The target is a YlxR domain-containing protein from Chloroflexota.

Target sequence: MVKKQSVRTRHIPQRTCVGCREILAKRSLTRVVRTDTGIKIDSSGKMPGRGAYIHDHLSCWQSALKGSLAKALRIDLTESDRQTIMQFMQKITDDSPQEGLLKSNG

Starting nanobody (VHH), numbered sequentially rather than by an antibody scheme: QWQLVESGGGLVQAGGSLRLSCTASGFLLRYALVGWYRQTAGNEREWVAFIFDGGSADYADSVKGRFTISRDNAKNTVYLQMNSLKPEDTAVYYCAANSYDEDDVSWGQGTPVTVSS

In silico complex, binder last:
Amino acid sequence: MVKKQSVRTRHIPQRTCVGCREILAKRSLTRVVRTDTGIKIDSSGKMPGRGAYIHDHLSCWQSALKGSLAKALRIDLTESDRQTIMQFMQKITDDSPQEGLLKSNG
Amino acid sequence: QWQLVESGGGLVQAGGSLRLSCTASGFLLRYALVGWYRQTAGNEREWVAFIFDGGSADYADSVKGRFTISRDNAKNTVYLQMNSLKPEDTAVYYCAANSYDEDDVSWGQGTPVTVSS
């Protein structure tokens, strides 16, 4: 038995984070857009141009800078582009190691 | 109807090879970011390999050098060539595609792979 789901309801669109490859709600991701003058952080989500999406974890932004952001935008990142991203990354505080040593005995 | 169908899974001995296929209907994979993911019982789905619409590929560290992702646009299909298989590669393998203009990610139903020692 297969249950069909309705199309074009109130589903929240998803995108792949190019930093960690997780698939997440689009609204929980930051869009980086390619423009004629370089890349820009697109807080509106509505800037024209080719975009890539990155999860709001510092590790995702670091990974994306290693190559996946350039591949997703189909460009080589300039030094100015990298500085734009690194300045934005300074505002990201959510990359703390939350893993404690957990032992389950029971 | 936008669908992805995986195939090519099965039972194989350690050291063996399989080629998985992910074929789309209703949309073109040429314009999609396509990933392979795998899931073992009781665990979260993990990323395995990814191919960008420009043709570049990335891999998880656990599969680098053993797996190769590729695309055949004429067949609207993405492949995962899995070589030197290990028992820890045993999982259900899923493909997922994210088109540039798509409002949502498309997932396949999965194809099971079992690697015996």

All structures and binding outcomes described here are computed predictions, not measurements.

## Mutant 1: F50->Y/F52->L/V105->W

Given F50->Y/F52->L/V105->W, predicted binding to the target dropped sharply. In the starting binder's CDR2, F50 had rested against target T16 and R21, and F52 against target S68, K71 and A72. V105 in CDR3 had lain against target Q14 and I23. The mutant could not be placed reliably on the target, and no single change could be blamed. The starting design remained the running best.

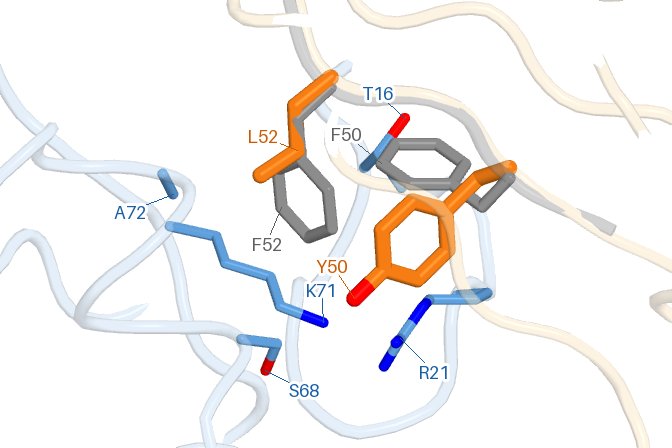
F52->L and F50->Y laid onto the earlier pose, with old side chains in gray, new ones in orange, and target T16, R21, S68, K71 and A72 in blue. Each close-up shows one of several predicted models, with close polar atoms joined by dashes; the text follows the consensus of the predictions, so the two can differ.

## Mutant 2: F52->Y

Taken alone, the F52->Y variant was predicted to bind more tightly than the running best. Tyrosine kept the ring's packing against target S68, K71 and A72 and added a hydrogen bond to target R21. The pose shifted, and binder N98 stopped packing against target R15. The gain plausibly came from adding a polar group without giving up the aromatic surface. Y52 was carried forward.

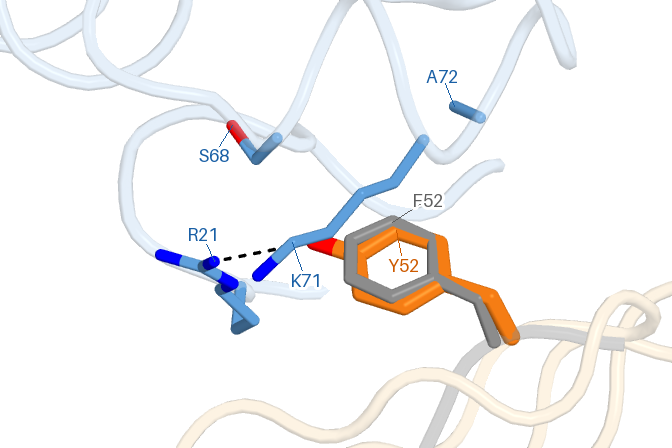
F52->Y with target R21, S68, K71 and A72.

## Mutant 3: A96->R

In terms of predicted binding, A96->R made the binder inferior to the running best. This CDR3 alanine had only grazed target I23, whereas arginine packed against it. The binder also moved: its D103 gained packing on target P13, but D58 lost its packing on target R21, and D103 and D104 lost hydrogen bonds to target R15 and Q14, respectively. Making room for the long side chain probably cost more than it gained.

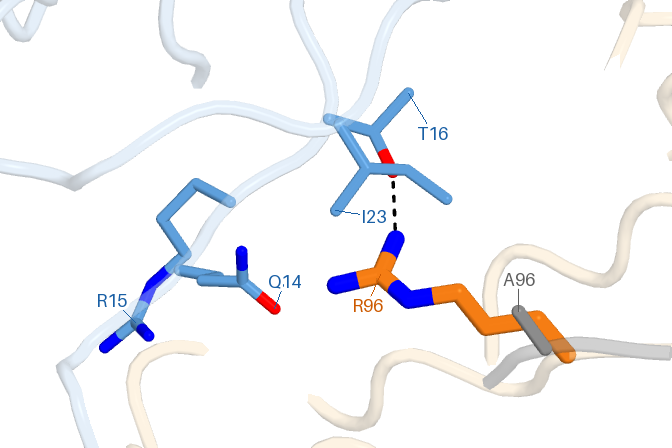
A96->R with target Q14, R15, T16 and I23.

## Mutant 4: Y52->G

Y52->G was predicted to be a severe setback. Glycine removed the CDR2 side chain that had hydrogen-bonded to target R21 and covered target S68, K71 and A72, and no dependable binding pose emerged. The ring likely served as an anchor, though glycine may also have loosened the loop.

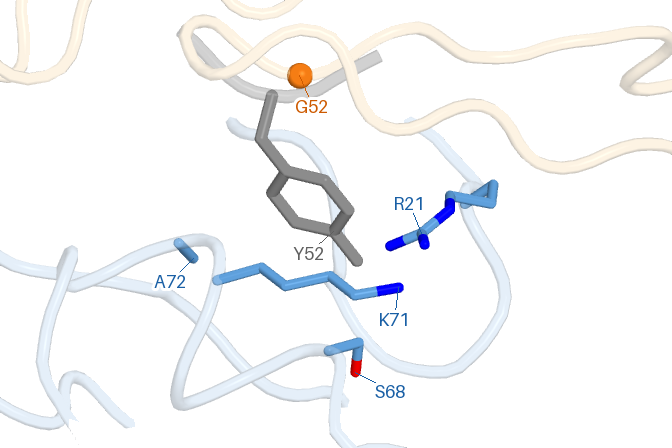
Y52->G with target R21, S68, K71 and A72.

## Mutant 5: N98->L

With N98->L, computed binding to the target fell. The CDR3 asparagine had made only glancing contact with target Q14, R15 and T16. Leucine pressed against R15 and T16, and the pose shifted. A bulkier, nonpolar side chain may have been a poor match for this polar stretch of target strand, even though it made closer contact.

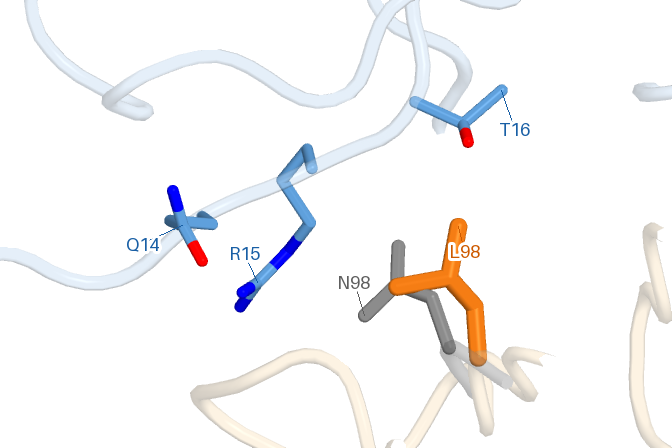
N98->L with target Q14, R15 and T16.

## Mutant 6: V105->L

On its own, the V105->L variant was expected to bind less tightly than the running best. Valine in CDR3 had nestled against target Q14, R15 and I23, but leucine kept only I23. A new hydrogen bond from binder N98 to target T16 did not make up the difference. Leucine branches farther from the backbone, which may have spoiled the close fit along the strand.

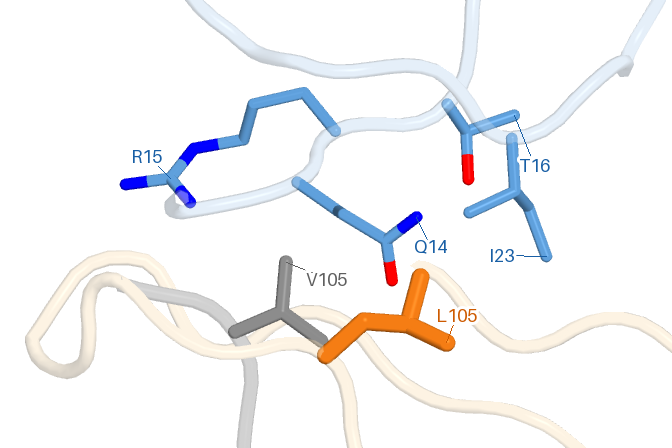
V105->L with target Q14, R15, T16 and I23.

## Mutant 7: Y52->Q/D58->W/Y100->D

For modelled binding, Y52->Q/D58->W/Y100->D left the binder far inferior to the running best. Besides the Y52 ring, it gave up CDR2's D58, which had formed salt bridges with target R21 and K71. It also lost CDR3's Y100, which had lain against target R50 and hydrogen-bonded to it and to the backbone of target A72. No trustworthy complex was obtained, and the effects of the changes could not be separated.

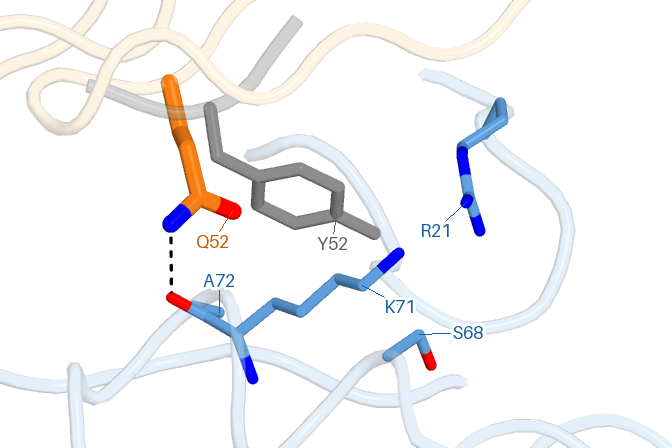
Y52->Q with target R21, S68, K71 and A72.

## Mutant 8: D53->I

D53->I was likely a setback for predicted binding. The CDR2 aspartate had formed a salt bridge with target R50, which isoleucine hardly reached. A hydrocarbon side chain cannot balance an arginine's charge, so the lost pairing was the simplest explanation.

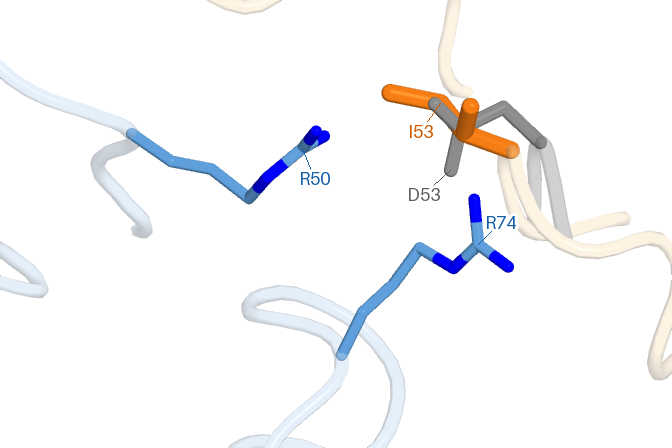
D53->I with target R50 and R74.

## Mutant 9: D58->Y

Given D58->Y, predicted binding dropped steeply. Aspartate had packed against target R21 and paired with the positive charges of target R21 and K71. With tyrosine there, the binder found no convincing position on the target. Lost charge, added bulk or both could have been responsible, suggesting that this basic patch suited a compact acid.

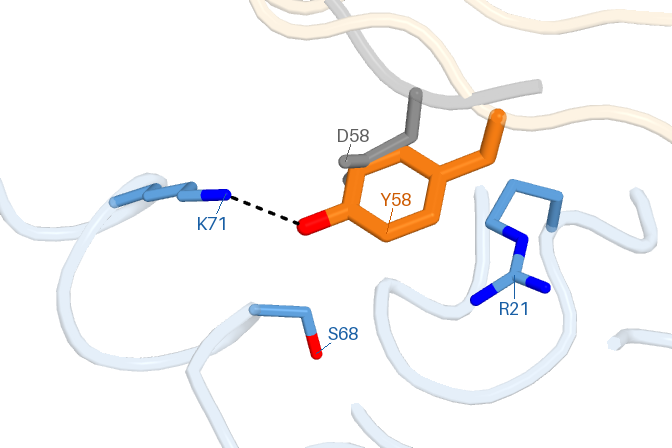
D58->Y with target R21, S68 and K71.

## Mutant 10: A57->Q

By itself, the A57->Q variant was predicted to bind about as tightly as the running best. The CDR2 alanine had just brushed target K71, and the glutamine hydrogen-bonded to that lysine through its own backbone. The longer side chain itself seemed to contribute little, and the change was not kept.

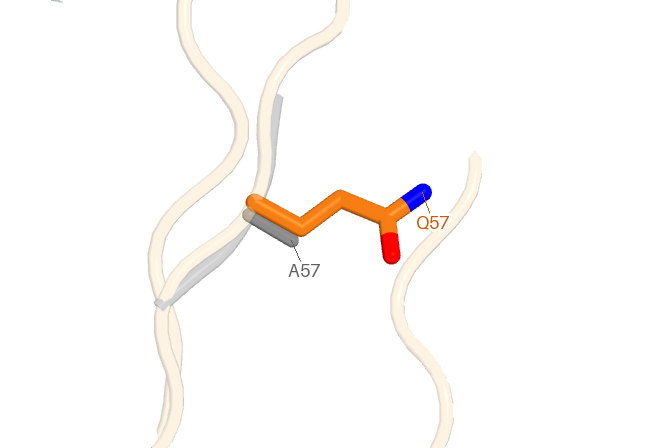
A57->Q, with no target residue close enough to be drawn.

## Mutant 11: N98->G

In computed binding, N98->G put the binder below the running best. The asparagine's light contacts with target Q14, R15 and T16 disappeared, and glycine made no lasting contact of its own. Those contacts seemed too faint to explain the loss fully, so extra flexibility in CDR3 may have contributed.

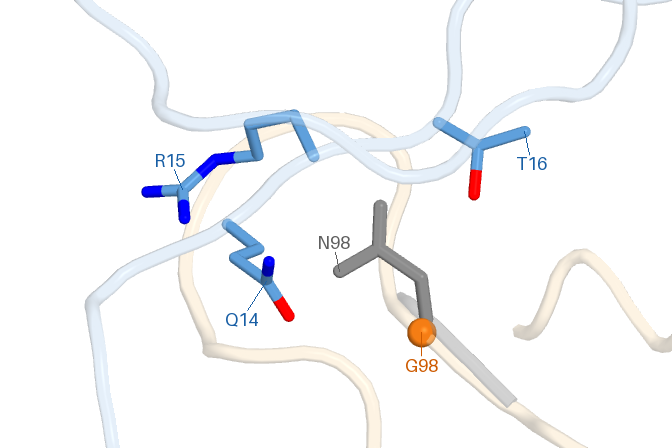
N98->G with target Q14, R15 and T16.

## Mutant 12: Y100->W

Y100->W was predicted to be a wash. Tryptophan still lay against target R50 but lacked tyrosine's hydrogen bonds to that residue and to the backbone of target A72. Aromatic rings pair well with arginine, so either the packing mattered most or the larger ring compensated for the missing bonds. The binder kept Y100.

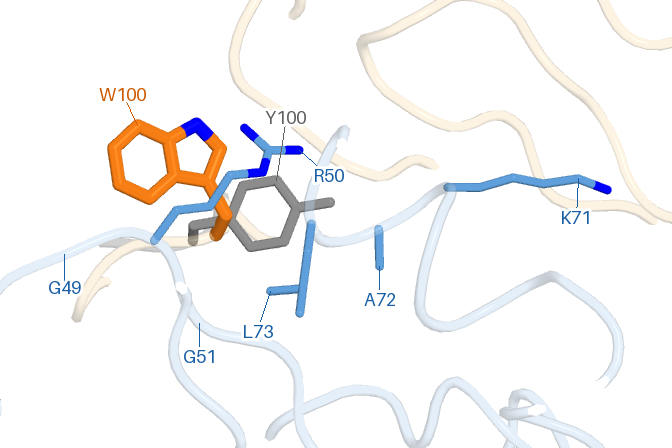
Y100->W with target G49, R50, G51, K71, A72 and L73.

## Mutant 13: Y52->F/D58->E/N98->E

With Y52->F/D58->E/N98->E, modelled binding fell sharply. Returning to phenylalanine removed the hydroxyl from Y52, which had hydrogen-bonded to target R21. Glutamate at binder position 58 lengthened the acid that had paired with target R21 and K71, and at 98 it put a charge where asparagine had skimmed target Q14, R15 and T16. No reliable pose resulted. The changes looked chemically mild, but neither glutamate was tried alone, so their shares of the loss remained unknown.

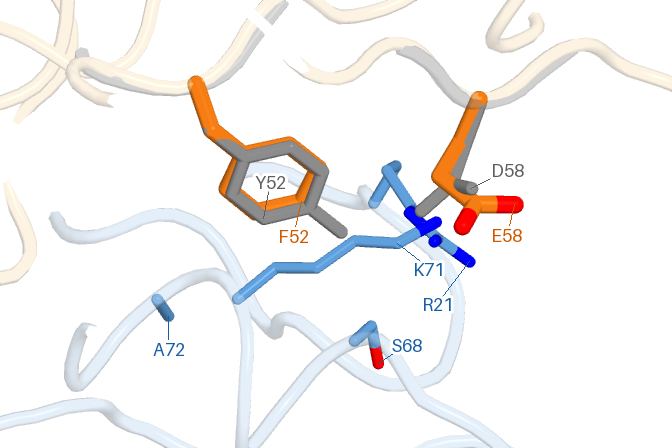
Y52->F and D58->E laid onto the earlier pose, with target R21, S68, K71 and A72.

## Mutant 14: N98->S

Taken alone, the N98->S variant was expected to bind roughly as tightly as the running best. Of the asparagine's faint contacts with target Q14, R15 and T16, serine retained only the one with T16. A small polar side chain appeared to be sufficient where leucine and glycine had fallen short. The change was not carried forward.

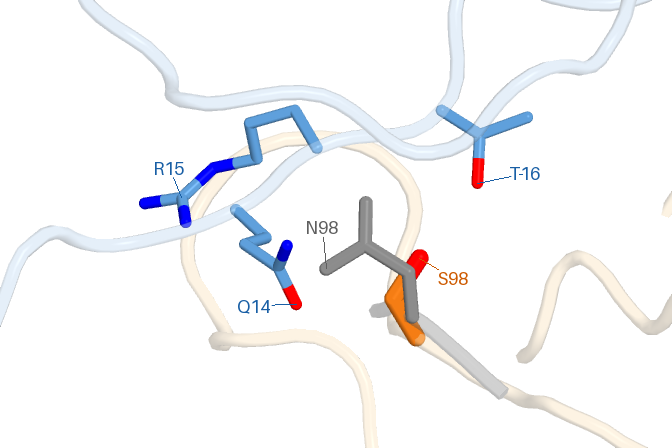
N98->S with target Q14, R15 and T16.

## Mutant 15: N98->T

In terms of predicted binding, N98->T left the binder on par with the running best. Where asparagine had sat loosely beside the target strand, threonine hydrogen-bonded to target T16 and packed against target I23. The contacts did not explain why this brought no gain, although the result fitted a tolerance for small polar residues. N98 stayed.

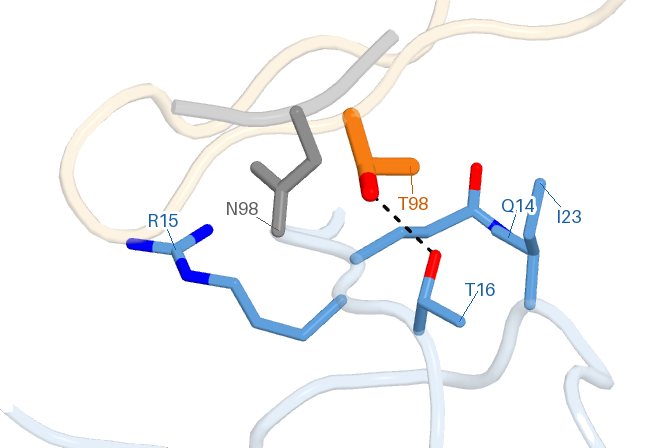
N98->T with target Q14, R15, T16 and I23.

## Mutant 16: Y52->N

Y52->N was computed to be a major setback. Asparagine can form hydrogen bonds, but it was probably too short to reach target R21 while covering target S68, K71 and A72 as tyrosine had. The mutant had no well-defined pose. Together with the glycine result, this suggested that polarity could not substitute for the ring.

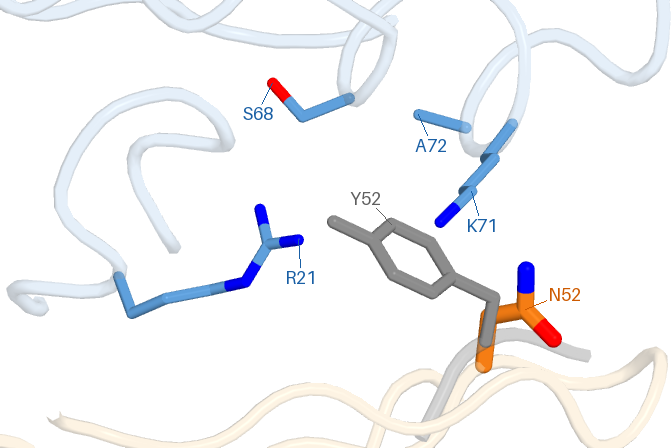
Y52->N with target R21, S68, K71 and A72.

## Mutant 17: L33->R

Given L33->R, predicted binding to the target rose. The CDR1 leucine had made no consistent contact, whereas arginine hydrogen-bonded to the backbone of target G51 and A72 and packed against A72. Binder D101 also gained a hydrogen bond to the backbone of target G51. Arginine's reach and hydrogen-bond donors suit exposed backbone carbonyls, which apparently outweighed sitting near the like charge of target R50. R33 joined Y52 in the running best.

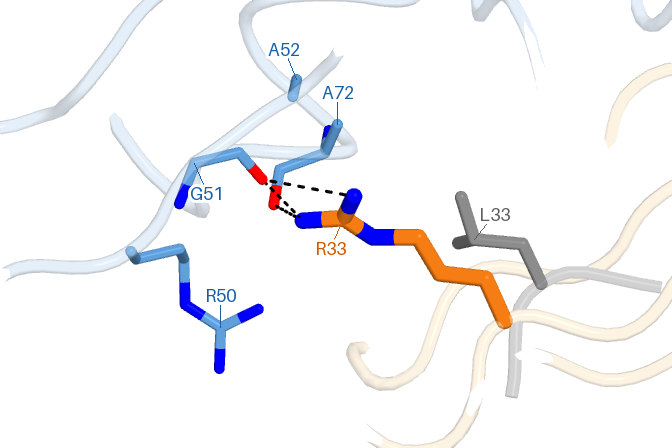
L33->R with target R50, G51, A52 and A72.

## Mutant 18: S56->D/E102->R/V105->A

The S56->D/E102->R/V105->A variant was predicted to bind more tightly than the running best. In CDR2, D56 packed against target K71 as serine had, now with a complementary charge, though no salt bridge appeared. In CDR3, R102 kept the backbone hydrogen bond to target R15, added one to the backbone of target M47, and lay against target R31 despite their like charges.

Binder A105 gave up valine's packing on target R15 and I23, but stayed against target Q14 and formed a backbone-to-backbone hydrogen bond with it. Binder N98 gained a hydrogen bond to the backbone of target T16. The smaller alanine may have let CDR3 settle closer to the strand, but no change was tested separately, so none could take the credit. All three were kept.

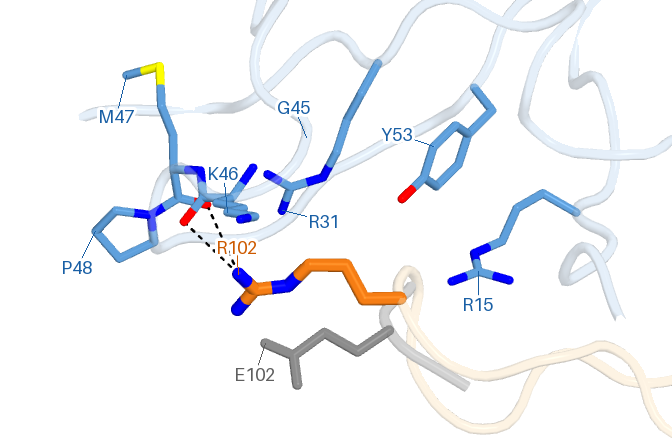
E102->R with target R15, R31, G45, K46, M47, P48 and Y53.

## The final design and what the target favors

The overall best design was mutant 18, carrying L33->R/F52->Y/S56->D/E102->R/V105->A. It was predicted to bind far better than the starting nanobody, and its interface was modelled with confidence.

Final sequence: QWQLVESGGGLVQAGGSLRLSCTASGFLLRYARVGWYRQTAGNEREWVAFIYDGGDADYADSVKGRFTISRDNAKNTVYLQMNSLKPEDTAVYYCAANSYDRDDASWGQGTPVTVSS

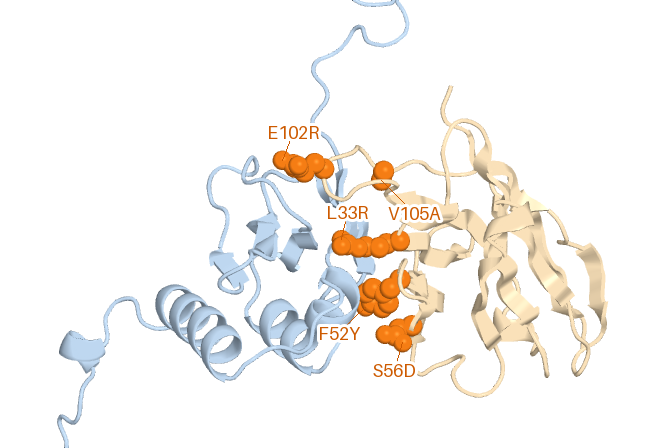
The whole final complex, with the target in pale blue, the binder in pale orange, and side chains that differ from the start as orange spheres.

The predictions favored a binder whose CDR2 met the target's basic surface with rings and short acids. Position 52 did best as tyrosine, covering target S68, K71 and A72 while hydrogen-bonding to target R21. Aspartate was favored at 58, beside target R21 and K71, and at 53, opposite target R50. Binder F50 and the framework residues Y37, W47 and W107 supplied further aromatic contact around target T16, R21 and I23, though none was changed alone.

They also favored hydrogen bonds to the target's backbone, notably from arginine at binder position 33. In the final model, CDR3 residues 101 to 105 ran along target H11, P13, Q14 and R15, with binder D101 also forming a salt bridge to target R31. Binder position 98 suited a small polar residue such as asparagine, serine or threonine, and 100 accepted tyrosine or tryptophan. The binder's D56, R102 and A105 were supported only as a set.

In the binder, the predictions argued against removing the ring at 52, trading the acid at 53 or 58 for a bulky neutral residue, and placing arginine at 96, leucine or glycine at 98, or leucine at 105. Positive charge did not have to be avoided on this basic target: the arginines that were kept both reached its backbone.